Mutations in an antibody Fv modelled against an ArsR-type protein

The starting design is an antibody Fv modelled against the helices, loops and strands of an HTH arsR-type domain-containing protein from Rhodobacterales. All structures and changes in binding come from computation, not experiment.

Target: MERSKVLASLSALANEDRLDLVRLLVPRGSEGMAAGDIGRALGLSASRLSFHLSVLEQAGLVTSRRVSRNVIYATDLAGIGGAISYLLADCCMDHPEVLACCGASARHALHLVAEGDRSPRLADPGFTDRSVTGRDVTGPES

Starting design: VH: QVQLVQSGAEVKKPGASVKVSCKASGYNFKAYLMHWVRQAPGQGLEWMGFIIPLIDTTKYNEKFKGKATMTSDTSASTAYMELSSLRSDDTAVYYCARTDPFHLYLAYWGQGTTVTVSS VL: DIVMTQSPSTLSASVGDRVTITCKASQSVDYDLAWYQQKPGKAPKLLISDADSLESGVPSRFSGSGSGTEFTLTISSLQPDDFATYFCQQTRELPSTFGQGTKLEIK

HC and LC mark the binder's heavy and light chains, each numbered sequentially. CDR-H1 lies against target P27, R28 and E31, and CDR-H2 against target R23, P27 and A41. CDR-H3 reaches target R28, E31, A34, D37, N70 and I72, while the LC meets target R40, R69 and N70. Each candidate is made from and compared with the baseline, the best design so far.

Candidate 1. The LC T91→P variant is predicted to be less able to bind the target. In the baseline, this CDR-L3 residue makes a backbone hydrogen bond to target R40. Proline may distort that backbone, although the variant has no reliable pose to show it.

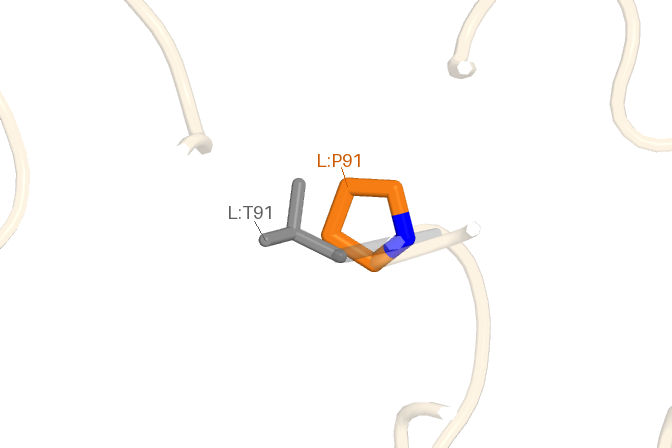
LC T91→P, with the old side chain gray and the new one orange; target residues, blue in close-ups, are too distant to appear here. Here and below, any dashes link polar atoms that lie close in one sampled model; only those that persist from model to model count as bonds in the text.

Candidate 2. Swapping in HC A31→Y and HC P101→S is expected to give a weaker binder. Both original residues hydrogen-bond through their backbones to target R28, from CDR-H1 and CDR-H3 respectively. The variant cannot be placed with confidence, and the two effects cannot be separated.

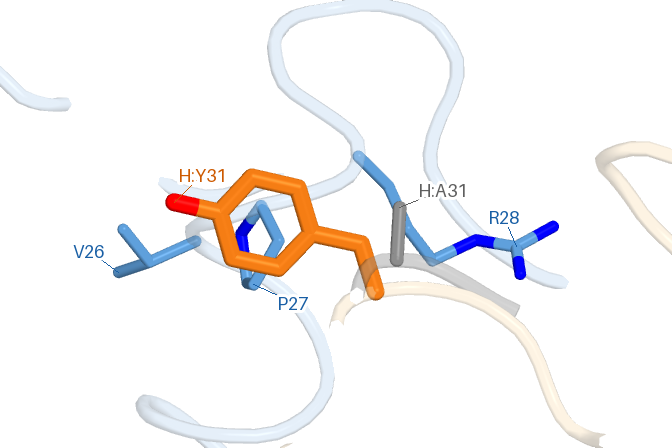
HC A31→Y laid onto the baseline pose, beside target V26, P27 and R28.

Candidate 3. HC P101→H with HC L104→N leaves the modelled hold on the target looser. In CDR-H3, the proline rests against target E31 and the leucine against target D37. Polar replacements may spoil this packing, but their positions are uncertain.

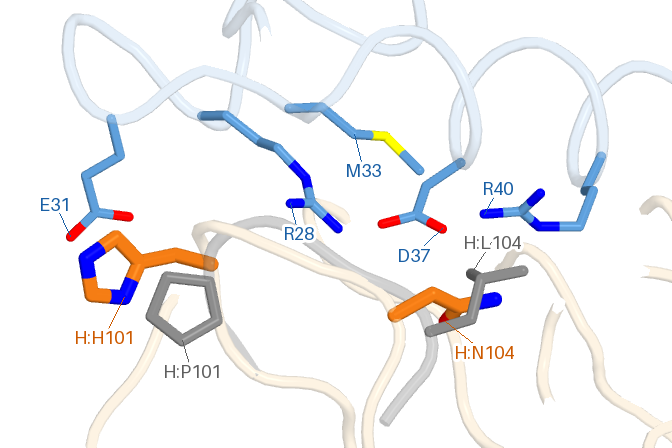
HC P101→H and HC L104→N with target R28, E31, M33, D37 and R40.

Candidate 4. The HC Y32→R variant is predicted to bind less well. The CDR-H1 tyrosine lies against target R28 and E31 and hydrogen-bonds to the glutamate. No dependable pose emerges for arginine, which lacks the ring and may be repelled by target R28.

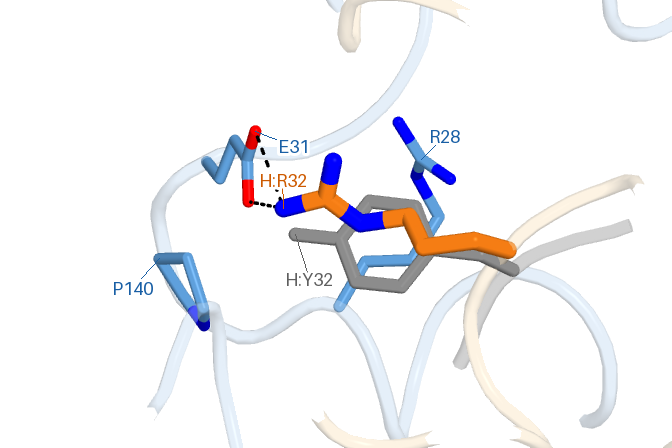
HC Y32→R with target R28, E31 and P140.

Candidate 5. Swapping in HC P101→H alone is expected to give about as good a binder, and the baseline stands. Histidine keeps the backbone bond to target R28 and the packing on target E31, and adds a hydrogen bond to the latter without evident benefit. The loss in candidate 3 therefore probably reflects HC L104→N or the combination.

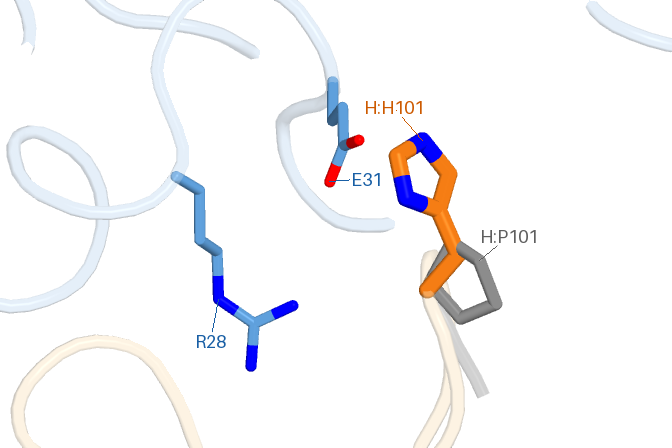
HC P101→H with target R28 and E31.

Candidate 6. HC L33→M leaves the predicted hold looser than the baseline's. The CDR-H1 leucine only grazes target L24, M33 and A41. The longer methionine may fit this space poorly, but with its pose unresolved, the contacts do not explain the loss.

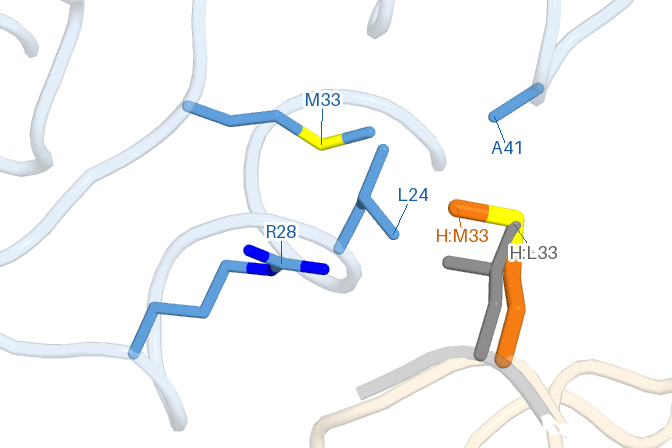
HC L33→M with target L24, R28, M33 and A41.

Candidate 7. The HC A31→H variant is computed to be less able to bind. Alanine sits against P27 and R28 on a target helix, with its backbone bonded to the arginine. The variant's placement is uncertain, but a ring may be too bulky for so close an approach.

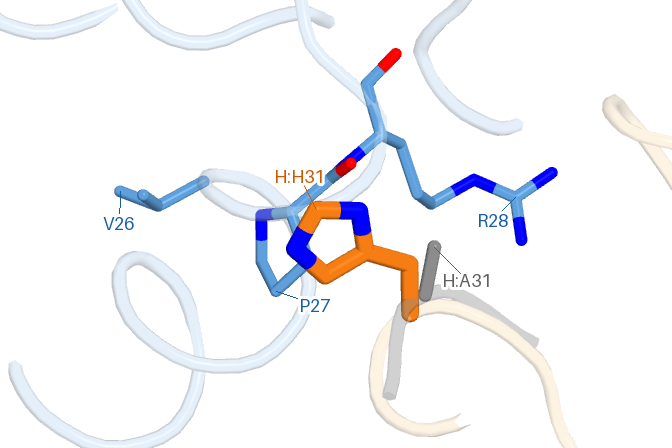
HC A31→H laid onto the baseline pose, beside target V26, P27 and R28.

Candidate 8. Swapping in HC A31→N is predicted to weaken binding. Again, no trustworthy pose replaces alanine's fit against target P27 and R28. Asparagine is smaller than histidine, which suggests that even modest added bulk or polarity is unwelcome here.

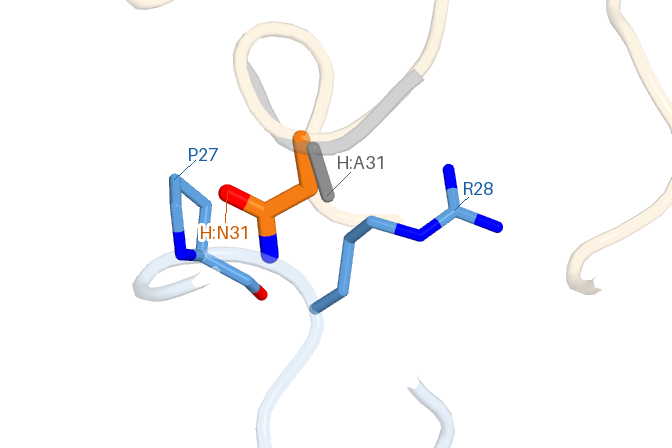
HC A31→N laid onto the baseline pose, beside target P27 and R28.

Candidate 9. HC I55→L leaves the modelled hold tighter. Isoleucine in CDR-H2 contacts target R23, whereas leucine also reaches target D20, about one helical turn away. Moving the branch point outward probably lets a side chain of the same size cover more of the helix. This candidate becomes the baseline.

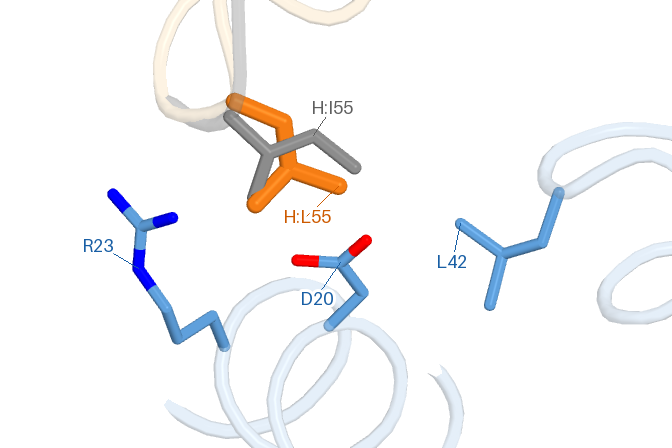
HC I55→L with target D20, R23 and L42, the old binder laid onto the new pose.

Candidate 10. The variant with HC Y108→R and LC Y31→S is predicted to be far less able to bind. LC Y31 in CDR-L1 lies against target R69, while HC Y108 in CDR-H3 has no consistent target contact. Losing the ring beside that arginine or disturbing CDR-H3 could each matter, but neither mutation is isolated and the new pose is unreliable.

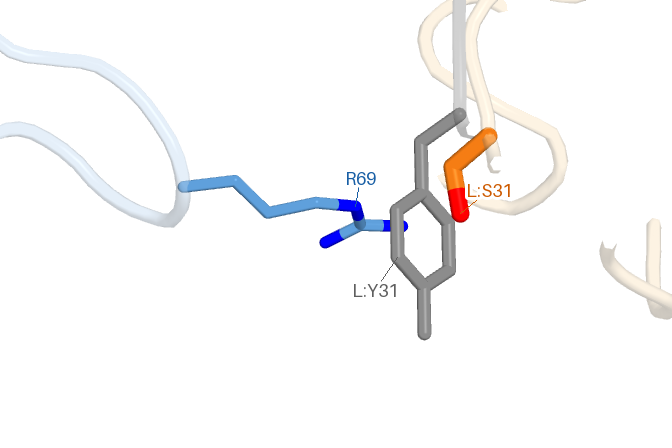
LC Y31→S with target R69.

Candidate 11. Swapping in LC D52→E is expected to give a weaker binder. Both acids form a salt bridge from CDR-L2 to target R69, so the contacts do not account for the difference. The shorter aspartate may hold the bridge at less cost in flexibility.

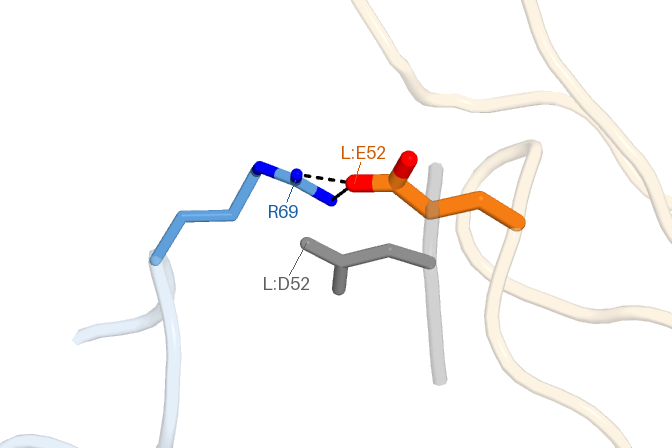
LC D52→E with target R69.

Candidate 12. HC L54→V with HC F102→V leaves the predicted hold far tighter. HC V54 keeps the backbone bond to target R23 and the contact with target P27, and adds packing against target R23 and L24. HC F102 lies against target E31 and I72 and pairs its backbone with that of target A34, whereas HC V102 only brushes target V67 and N70. HC Y32 also loses its packing on target E31, and HC H103 its hydrogen bond to target D37. Closer seating of CDR-H2 may outweigh these losses, but neither mutation can be credited alone. Both enter the baseline.

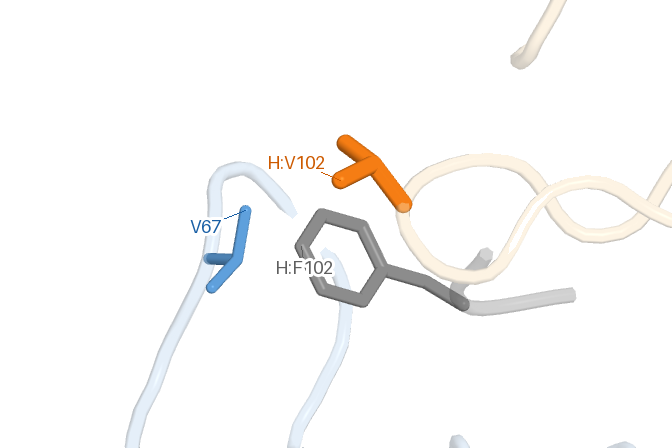
HC F102→V with target V67, the old binder laid onto the new pose.

Candidate 13. The LC R92→Y variant is computed to be about as able to bind as the baseline, and is not kept. The backbone bond from CDR-L3 to target R40 persists, which may explain the tolerance. HC V102 gains packing on target E31 and HC H103 regains its bond to target D37, with no clear net effect.

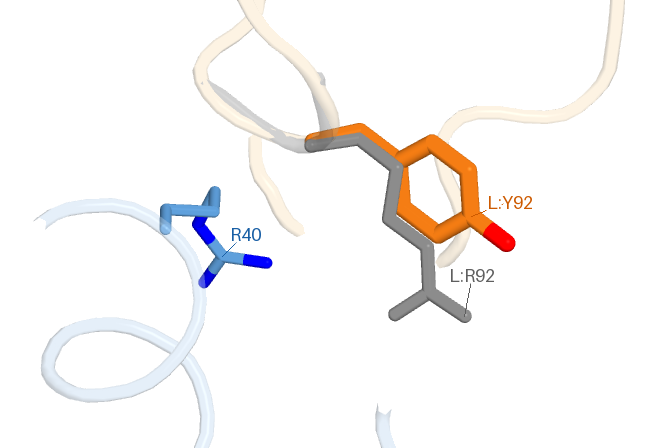
LC R92→Y with target R40, the old binder laid onto the new pose.

Candidate 14. Swapping in HC T99→V is predicted to give a roughly equal binder, so the baseline is unchanged. The CDR-H3 threonine makes only marginal contact with target R28, and valine makes none consistently. The hydroxyl appears to contribute little.

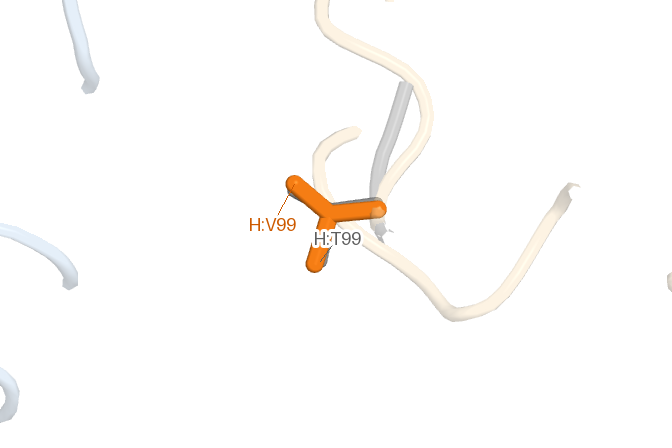
HC T99→V, the old binder laid onto the new pose, with no target residue near enough to draw.

Candidate 15. HC A31→Y with LC R92→Y leaves the modelled hold far looser. The backbone bonds to target R28 and R40 survive, but HC Y31 and HC Y32 do not pack against target R28, and HC V54 loses target P27. Because LC R92→Y alone is about neutral, the likelier cause is the bulk of HC Y31 displacing its neighbors, consistent with the other replacements of this alanine.

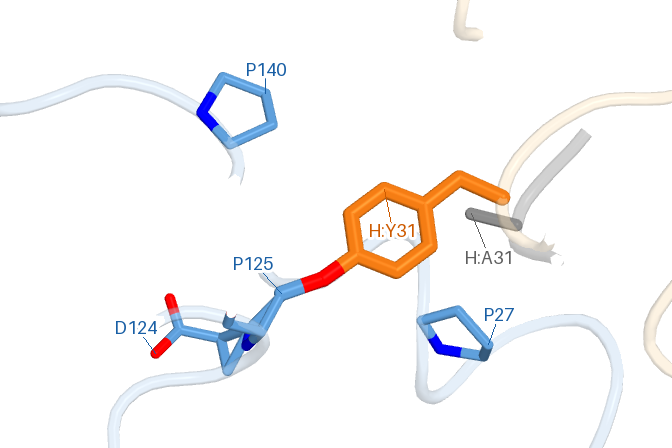
HC A31→Y with target P27, D124, P125 and P140, the old binder laid onto the new pose.

Candidate 16. The HC L33→Y variant is predicted to be far less able to bind. Where leucine makes light contact, tyrosine presses against target M33 and A41 and hydrogen-bonds to the backbone of target D37. However, HC F50 loses its packing on target A41. Together with the methionine result, this suggests that a longer side chain crowds the site, even when it makes new contacts.

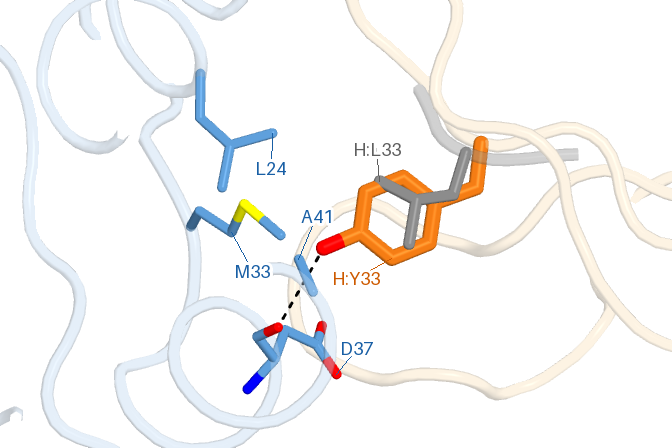
HC L33→Y with target L24, M33, D37 and A41.

Candidate 17. Swapping in LC L94→V is expected to give a stronger binder. The CDR-L3 leucine rests against target R40, which valine scarcely reaches. Meanwhile, HC Y32 and HC V102 gain packing on target E31, although LC R92 comes near the like-charged target R40. The smaller side chain may let the HC settle more closely. The mutation is kept.

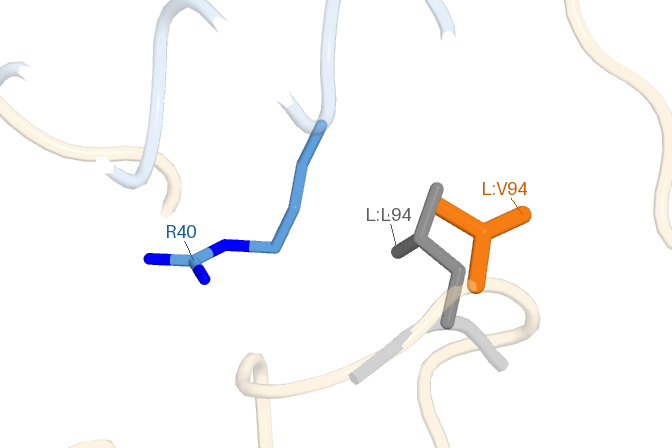
LC L94→V with target R40.

The best design overall is candidate 17, which carries HC L54→V, HC I55→L, HC F102→V and LC L94→V and is predicted to bind far better than the start. Its confidently modelled interface includes a salt bridge from LC D32 to target R40. In this model HC V102 makes the contacts originally made by phenylalanine and HC H103 bonds to target D37, so the losses in candidate 12 do not appear inherent to valine.

Final design: VH: QVQLVQSGAEVKKPGASVKVSCKASGYNFKAYLMHWVRQAPGQGLEWMGFIIPVLDTTKYNEKFKGKATMTSDTSASTAYMELSSLRSDDTAVYYCARTDPVHLYLAYWGQGTTVTVSS VL: DIVMTQSPSTLSASVGDRVTITCKASQSVDYDLAWYQQKPGKAPKLLISDADSLESGVPSRFSGSGSGTEFTLTISSLQPDDFATYFCQQTREVPSTFGQGTKLEIK

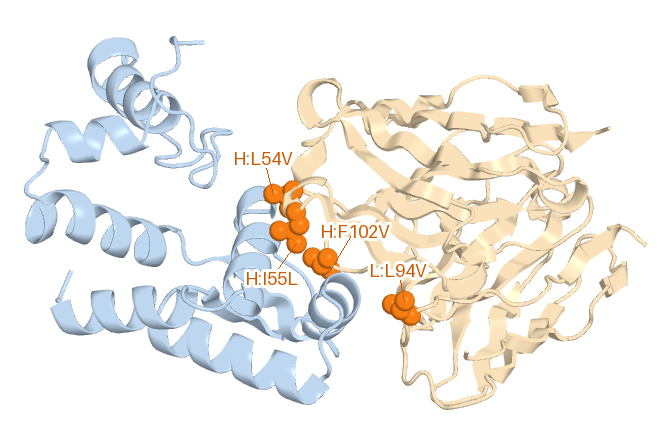
The whole final complex, with the target pale blue, the binder pale orange and side chains that differ from the start as orange spheres.

The predictions favor a binder that meets this target's helices with compact, nonpolar side chains: HC A31 against target P27 and R28, HC L55 against target D20 and R23, and HC V54 against target R23 and P27, the last assessed only together with HC V102. HC F50 and HC I52 cover target A41. The charged and polar surface is met by HC Y32 at target R28 and E31, HC H103 and HC L104 around target D37, LC D50 at target N70, LC Y31 and the short acid LC D52 at target R69, and LC D32 at target R40. HC positions 99 and 101 and LC position 92 tolerate some change.

The predictions disfavor residues larger than alanine at HC 31 or longer than leucine at HC 33, arginine at HC 32, glutamate at LC 52 and proline at LC 91, and they prefer valine to leucine at LC 94. Overall, they favor side chains that leave their neighbors seated over those that add contacts at a neighbor's expense.